# Mutating a nanobody against a MoaD/ThiS family protein

The target, a MoaD/ThiS family protein from Alphaproteobacteria: MVDIDFMEIQLKLYGSSKLLSDKETLLIELPENSNIEQLRNSLSKIISNKYSKSNLGNLPKSAAFFSKNDEVINDNYKLKDKELISIIPPIGGG

The starting binder, a 123-residue nanobody: QVQLVESGGGLVQAGGSLRLSCAASESLSSLSRMGWFRQAPGPEREFVATIRLLSGDTYYRNSVKGRFTISRDNAKNTVYLQMNNMKPEDTAVYYCAAKIRDPRSPSNVYDYWGQGTQVTVSS

Modelled complex:
Amino acid sequence: MVDIDFMEIQLKLYGSSKLLSDKETLLIELPENSNIEQLRNSLSKIISNKYSKSNLGNLPKSAAFFSKNDEVINDNYKLKDKELISIIPPIGGG
Amino acid sequence: QVQLVESGGGLVQAGGSLRLSCAASESLSSLSRMGWFRQAPGPEREFVATIRLLSGDTYYRNSVKGRFTISRDNAKNTVYLQMNNMKPEDTAVYYCAAKIRDPRSPSNVYDYWGQGTQVTVSS
């Protein structure tokens, strides 16, 4: 009996978010039926655990997310298993 | 190919504690999550606890919440299960399991399993 199901998303990295991985995408595991808000929360924990010395602390709150069709997706958007989405930091960051 | 080796099983009195270890043959950074399952006499292997290795989030079966704690040591490529206030119903073979961080691997499976370690709680 499995009490919790998980899903995985592929997060395509742009700008300063490329510091999160040597690869083009970061594979992130979330509870099934997670939305973008929960993805932001997971990214906050990832950054605090492994990248606390980088200036990425504001990235989870400030970044925009885009579908594979380049449409902006908001915090209430329900993610699908294996979905490819893009994370784009705000302009002006380096 | 990831190999998982459990240790720490044995006999314990009710109310006692045991700590299980699961050493992975590869860095924990290559894994999405690790977990513990158990099988008592009967047909089903049941979920006990899991840790998502990138975020550190943990999840527990309701009957073990507050008594069991899953943790990890990245330097030793090892995950632990601390079992406190043990009860006879915790008697089972405990298995460590791991899911690789690979988009080709299905999300709701564990790709590698240990051989199991017996835990027996006497009343």
């Amino acid at each position: 009996m499995v009490d919790i199901d998980f899903m995985e998303i592929q997060l395509k990295l742009y700008g300063s978010s490329k510091l999160l991985s040597d690869k083009e995408t970061l594979l992130i595991e979330l509870p099934e039926n997670s939305n973008i808000e929960q993805l932001r929360n997971s990214l906050s924990k990832i950054i605090s655990n492994k990248y606390s010395k980088s200036n990425l602390g504001n990235l989870p709150k400030s970044a925009a997310f885009f579908s594979k069709n380049d449409e902006v997706i908001n915090d209430n958007y329900k993610l699908k298993d294996k979905e490819l989405i893009s994370i784009i930091p705000p302009i002006g960051g380096g | 190919q990831v190999q998982l080796v459990e240790s720490g099983g044995g006999l314990v009195q009710a109310g006692g504690s045991l700590r299980l270890s699961c050493a992975a043959s590869e860095s924990l950074s290559s894994l999405s999550r690790m977990g513990w399952f158990r099988q008592a006499p009967g047909p089903e292997r049941e979920f006990v606890a899991t840790i998502r290795l990138l975020s550190g989030d943990t999840y527990y079966r309701n009957s073990v919440k507050g008594r069991f704690t899953i943790s990890r040591d990245n330097a030793k490529n090892t995950v632990y299960l601390q079992m406190n206030n043990m009860k006879p119903e915790d008697t089972a073979v405990y298995y460590c399991a791991a899911k690789i961080r690979d988009p080709r691997s299905p999300s709701n499976v564990y790709d590698y399993w240990g051989q199991g370690t017996q835990v027996t709680v006497s009343s």

The site centred on the target's strand residues Phe6, Glu8, Leu27 and Glu29, flanked by a helix bearing Lys45, Ile46 and Asn49 and a loop bearing Asp81 and Lys82. Binder CDR1 faced the glutamates, CDR2 covered Phe6 and reached the helix, and CDR3 stretched from Asp5 to Lys82. Residues are numbered sequentially along each chain, not by an antibody scheme.

All structures and binding effects here were computed, not measured, and could be mistaken. Each mutant was built on, and compared with, the best design so far, called the incumbent.

## 1. S32T+R33S+L54W+P103R

This mutant's predicted binding fell far short of the starting design's. In CDR1, Ser32 had hydrogen-bonded to target Glu8, while Arg33 lay against Phe6 and paired with Glu29. Binder Leu54 and Pro103 had rested on target Ile46 and Leu27, respectively. No reliable pose emerged, and the loss could not be assigned to any one mutation.

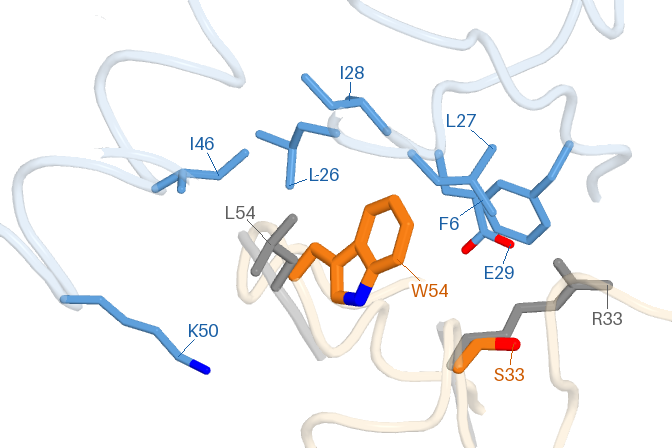
L54W and R33S laid onto the earlier pose near target Phe6, Glu29 and Ile46, with old side chains gray, new ones orange and target residues blue. The close-ups each come from a single predicted structure, whose polar contacts are dashed; the text counts only contacts that most of the models share.

## 2. S32D+R33N+S107T+N108L

Modelled binding dropped steeply. In CDR3, Ser107 had hydrogen-bonded to target Asp81, and Asn108 to the backbone of Phe6, a bond leucine's side chain cannot make. CDR1 also gained an acid and lost a base beside the target's glutamates. Either change could have hurt, but the new pose was too uncertain to say.

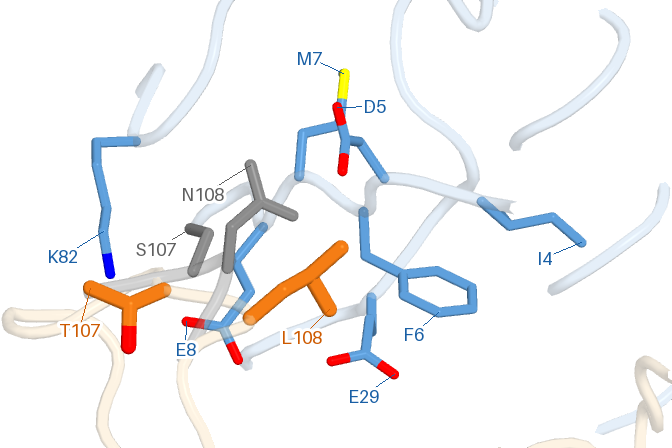
N108L and S107T laid onto the earlier pose, with target Asp5, Phe6, Met7 and Lys82.

## 3. D102K

Owing to D102K, the predicted complex weakened. Asp102 in CDR3 had only grazed target Glu8, Leu27 and Lys82, yet reversing its charge left no dependable pose. Such marginal contacts did not explain the result; perhaps the aspartate helped shape a loop already rich in basic residues.

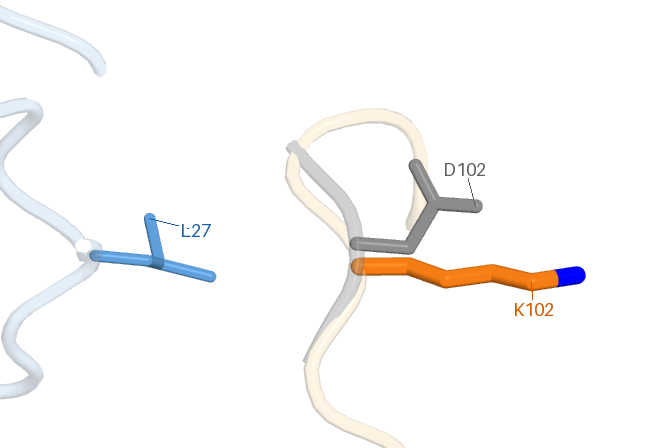
D102K beside target Leu27.

## 4. S55T

S55T made for a far better predicted binder and became the incumbent. Ser55 in CDR2 had offered only a backbone hydrogen bond to target Asn49. Threonine kept it and also packed against Ser42, Lys45 and Ile46, so its extra methyl group probably filled space along the helix. Nearby, binder Arg52 gained a hydrogen bond to target Ser42 and stopped packing against Glu29.

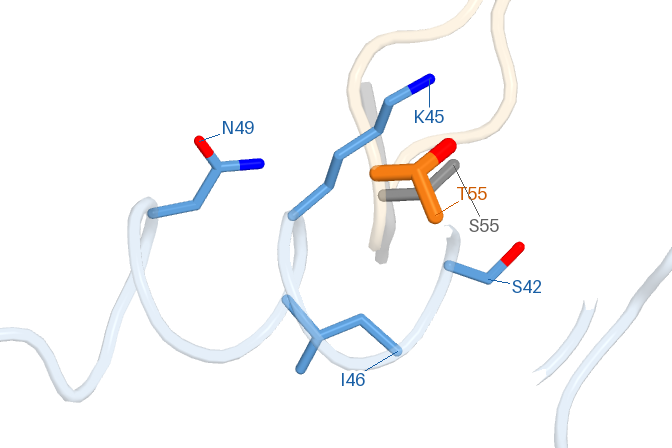
S55T with target Ser42, Lys45, Ile46 and Asn49.

## 5. S30N

Given S30N, computed binding stayed about level. Neither serine nor asparagine at this CDR1 position made lasting contact with the target, which fitted the neutral result. The incumbent kept its serine.

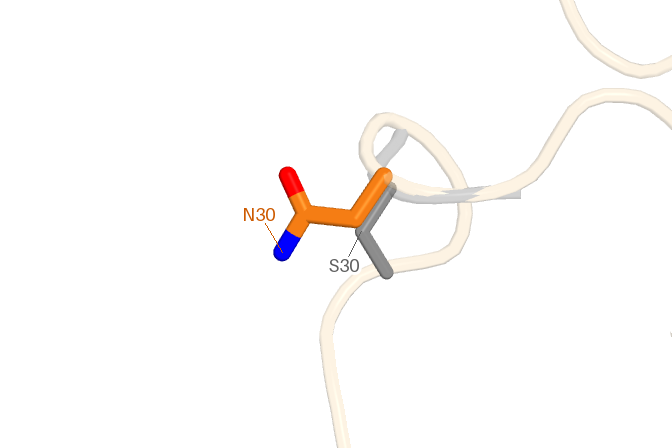
S30N, with no target residue close enough to be drawn.

## 6. Y59P

The Y59P mutant badly underperformed the incumbent in predicted binding. Tyr59 in CDR2 had covered the target's hydrophobic Ile4 and Phe6, whereas proline made no persistent contact. Binder Thr50 also left Phe6, and Arg52 and Thr55 both lost Ser42. New contacts, including a salt bridge from Arg52 to target Glu29, did not compensate. Proline probably both uncovered the patch and disturbed the binder's strand.

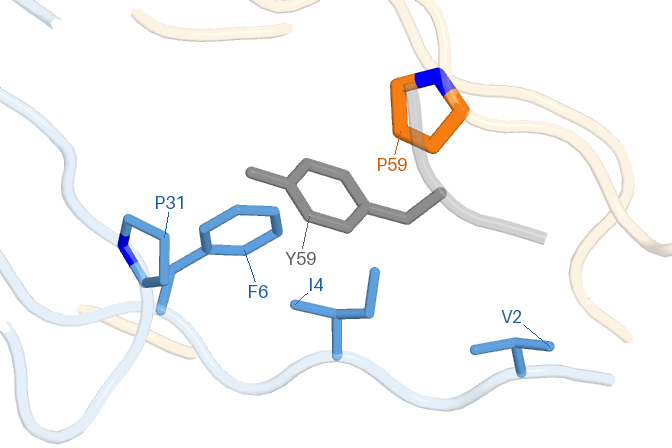
Y59P with target Val2, Ile4, Phe6 and Pro31.

## 7. L54N

With L54N, binding dropped sharply in the model. Like the leucine, Asn54 in CDR2 touched target Ile46 and made a backbone hydrogen bond to Asn49, but its neighbour Thr55 lost contact with Ile46. That was a small change for so large a penalty. A polar amide was presumably a poor substitute for leucine against an aliphatic surface.

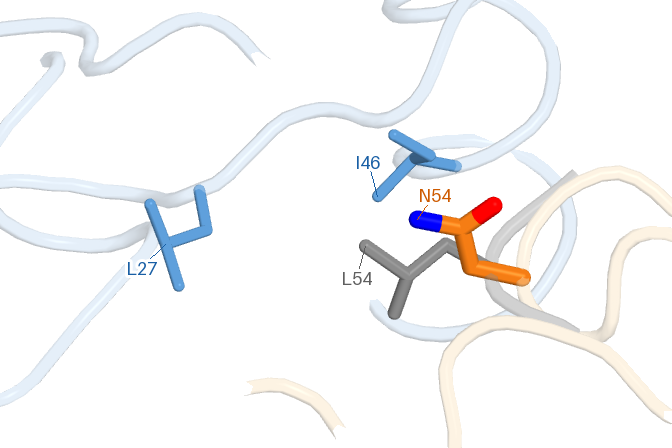
L54N with target Leu27 and Ile46.

## 8. R33Q+L54V+Y59F+S107Q

The predicted complex weakened greatly under these mutations, and no trustworthy pose was found. Binder Arg33 lost the charge that had paired with target Glu29, Leu54 was shortened beside Ile46, and Tyr59 lost its hydroxyl. Ser107, which had fitted against target Met7 and Asp81, grew longer. Their separate effects remained unknown.

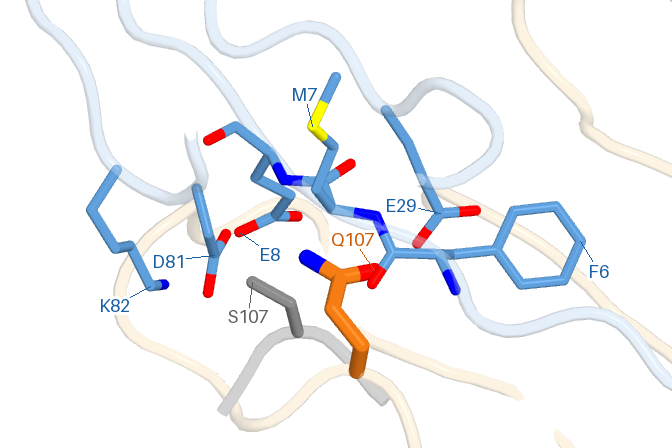
S107Q laid onto the earlier pose, with target Met7, Glu8, Asp81 and Lys82.

## 9. R33V+L54F+Y59F+D102N

This combination made for a much worse predicted binder, again without a credible pose. Valine could not reproduce the salt bridge from binder Arg33 to target Glu29, and Phe54 brought a rigid ring to where leucine had met Ile46. Y59F and D102N were more conservative, but could be neither blamed nor cleared.

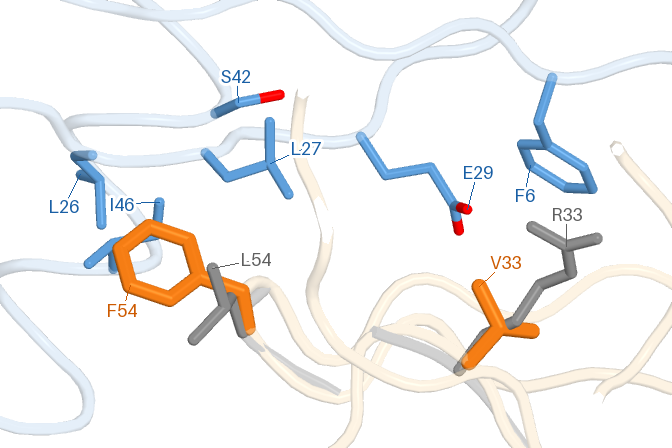
L54F and R33V laid onto the earlier pose, with target Phe6, Leu26, Glu29 and Ile46.

## 10. S30N+R52L+K99R+V109T

Given these mutations, predicted binding rose, and all four passed into the new incumbent. In CDR2, Leu52 gave up arginine's hydrogen bonds to target Ser42 and the Glu29 backbone, and packed against Phe6 and Glu29. In CDR3, Lys99 had paired with target Glu8, while Arg99 bridged both Glu8 and Glu29, though it sat near the like charge of Lys82. Binder Ser32 gained a hydrogen bond to Glu29, and Leu54 reached Leu26 while losing its backbone bond to Asn49.

Asn30 and Thr109 made no lasting target contact, and S30N alone had been neutral. The gain therefore plausibly came from position 52, position 99 or both, though neither was tested alone.

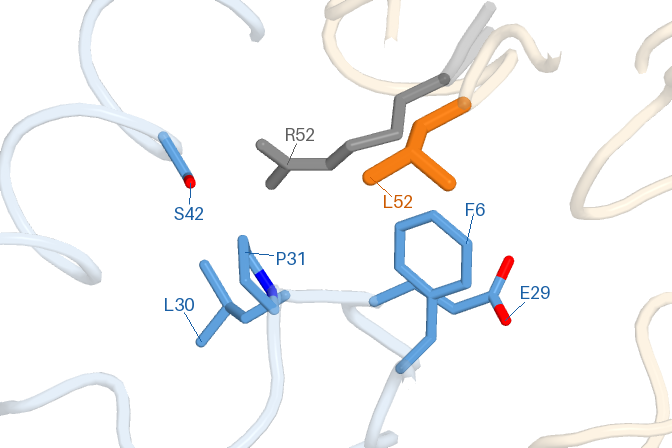
R52L with target Phe6, Glu29, Pro31 and Ser42.

## 11. L52F+G56F+Y59A+N108Y

This mutant's computed binding lay far below the incumbent's. Rings replaced binder Leu52 against target Phe6, Gly56 at the edge of Asn49, and Asn108 beside Asp5. Meanwhile, Y59A removed the ring covering target Ile4, Phe6 and Pro31. Crowding and lost packing were both plausible, but there was no firm pose to distinguish them.

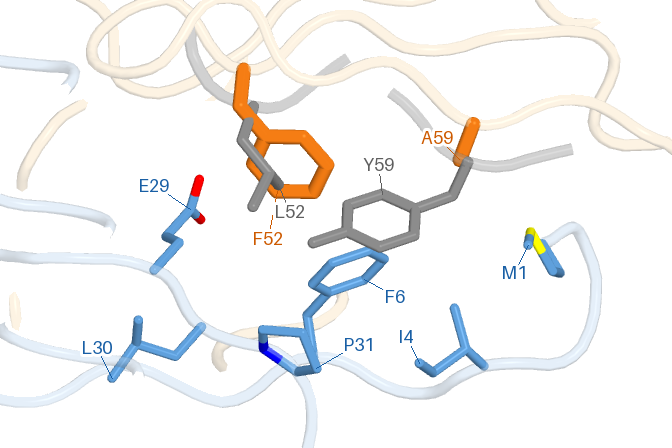
L52F and Y59A with target Ile4, Phe6, Glu29 and Pro31.

## 12. Y59Q

With Y59Q, modelled binding dropped. Gln59 still reached target Ile4 and Phe6 but lost the tyrosine's contact with Pro31. Together with the proline result, this suggested that the hydrophobic patch preferred a broad aromatic face to a slender polar chain.

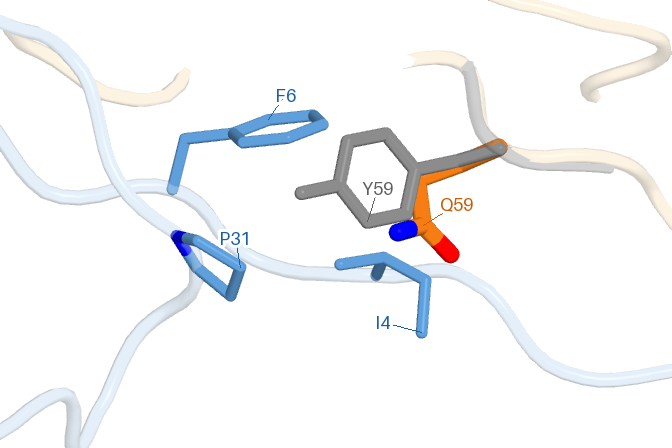
Y59Q with target Ile4, Phe6 and Pro31.

## 13. R33W

R33W weakened the predicted complex. Trp33 packed against target Phe6, Glu8 and Glu29 but could not retain arginine's salt bridge to Glu29. Binder Arg99 lost its bridge to Glu29 too, and Ser107 slipped off Met7. Although binder Arg101 took up pairing with Glu29, and Ser32 and Arg99 added contacts with Glu8, the rearrangement apparently did not replace a positive charge at position 33.

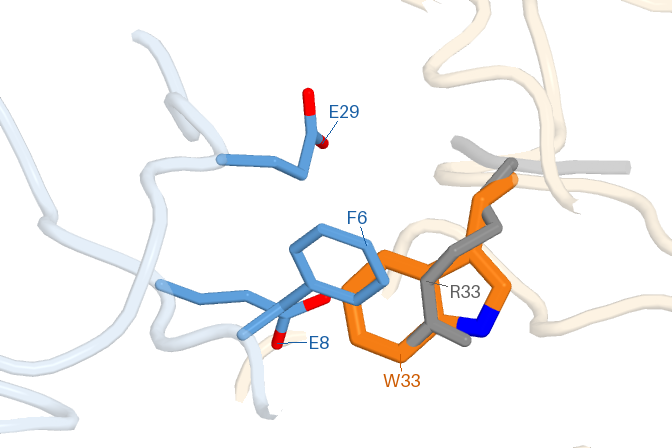
R33W with target Phe6, Glu8 and Glu29.

## 14. L52Y+T55E+R99H+P103K

These mutations made for a far poorer predicted binder, with no settled pose. Tyr52 added bulk near target Phe6, and Glu55 put a charge where threonine had fitted the helix. His99, short and mostly neutral, was unlikely to bridge target Glu8 and Glu29, while Lys103 replaced the proline lying on Leu27. Any of these could have contributed.

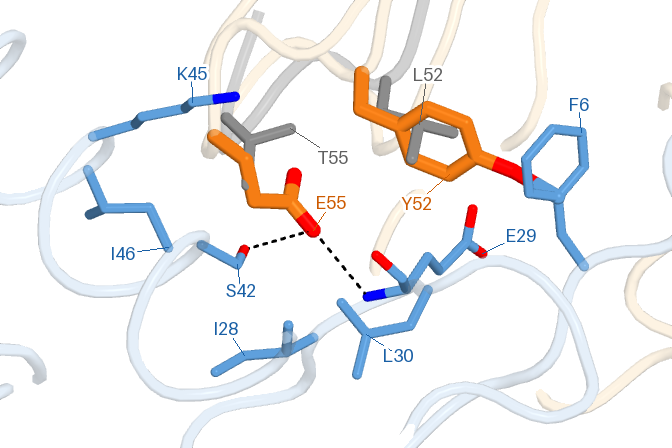
T55E and L52Y with target Phe6, Glu29, Ser42, Lys45 and Ile46.

## 15. S32N+R33L+P103D+S107R

Computed binding fell heavily with this set. Binder Asn32 and Asp103 preserved their predecessors' contacts, but Leu33 lost both the packing with target Phe6 and the salt bridge to Glu29. Arg107 traded serine's Met7 contact and Asp81 hydrogen bond for packing against Asp81 and a salt bridge to target Glu32. Binder Asn108 also gained a hydrogen bond to Asp5. The losses at position 33 echoed R33W, although those at 107 may have mattered too.

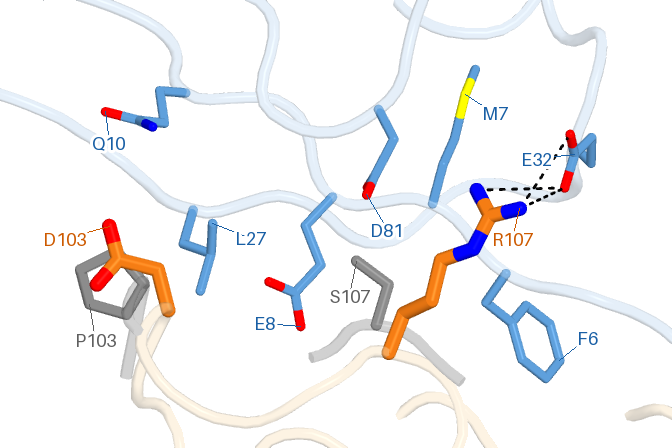
S107R and P103D with target Met7, Leu27, Glu32 and Asp81.

## 16. L54Y

The L54Y mutant underperformed the incumbent in predicted binding. Tyr54 met target Leu26 and Ile46 just as leucine had, and binder Asn108 gained a hydrogen bond to Asp5, so the contacts did not explain the decline. Since asparagine had also fared poorly here, the spot probably favoured leucine's particular size and nonpolar shape.

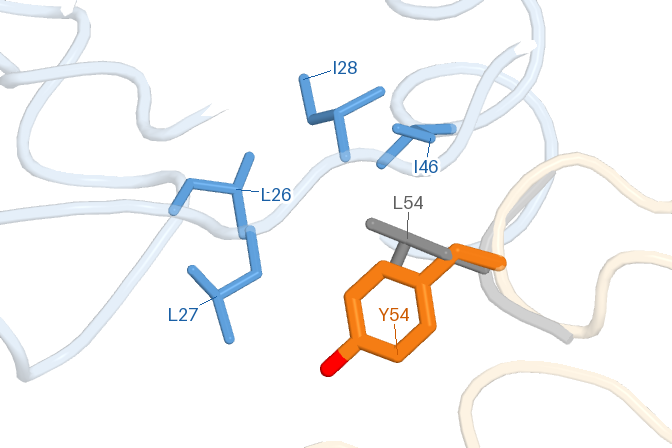
L54Y with target Leu26, Leu27, Ile28 and Ile46.

## What the target wants from a binder

The best design was mutant 10, which carried S30N+R52L+S55T+K99R+V109T. It had a confidently modelled interface and was predicted to bind far better than the start.

Its sequence: QVQLVESGGGLVQAGGSLRLSCAASESLSNLSRMGWFRQAPGPEREFVATILLLTGDTYYRNSVKGRFTISRDNAKNTVYLQMNNMKPEDTAVYYCAARIRDPRSPSNTYDYWGQGTQVTVSS

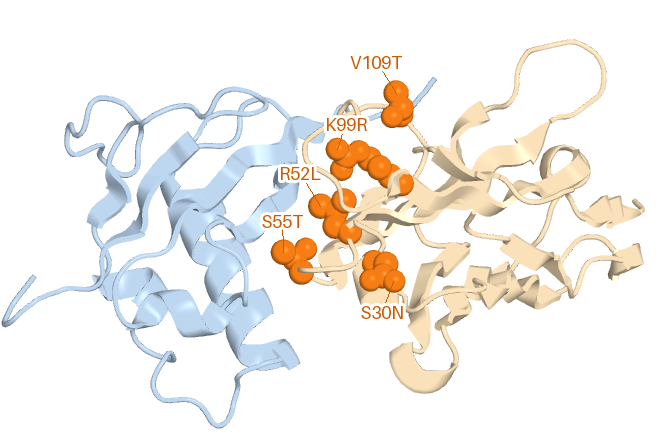
The whole final complex, with the target pale blue, the binder pale orange and side chains that differ from the start as orange spheres.

The predictions favoured close, mostly nonpolar packing from CDR2. The clearest gain came from threonine at binder position 55, set against the target helix. Leucine at 54 suited target Leu26 and Ile46, and tyrosine at 59 suited Ile4, Phe6 and Pro31. Leucine at 52, against Phe6, was supported only as part of a combination.

Opposite target Glu8 and Glu29, the predictions favoured positive charge: arginine at 33 and, with less direct evidence, at 99. Around this core, the best model retained binder Asp57 against target Lys45, Pro103 against Leu27, Ser107 bonded to Asp81, and Asn108 bonded to the Phe6 backbone, though none was tested singly.

The predictions argued against replacing Arg33, putting asparagine or tyrosine at 54, removing the ring at 59, or reversing the charge at 102. Larger side chains and fresh salt bridges were no guarantee of better predicted binding when they displaced a well-matched contact.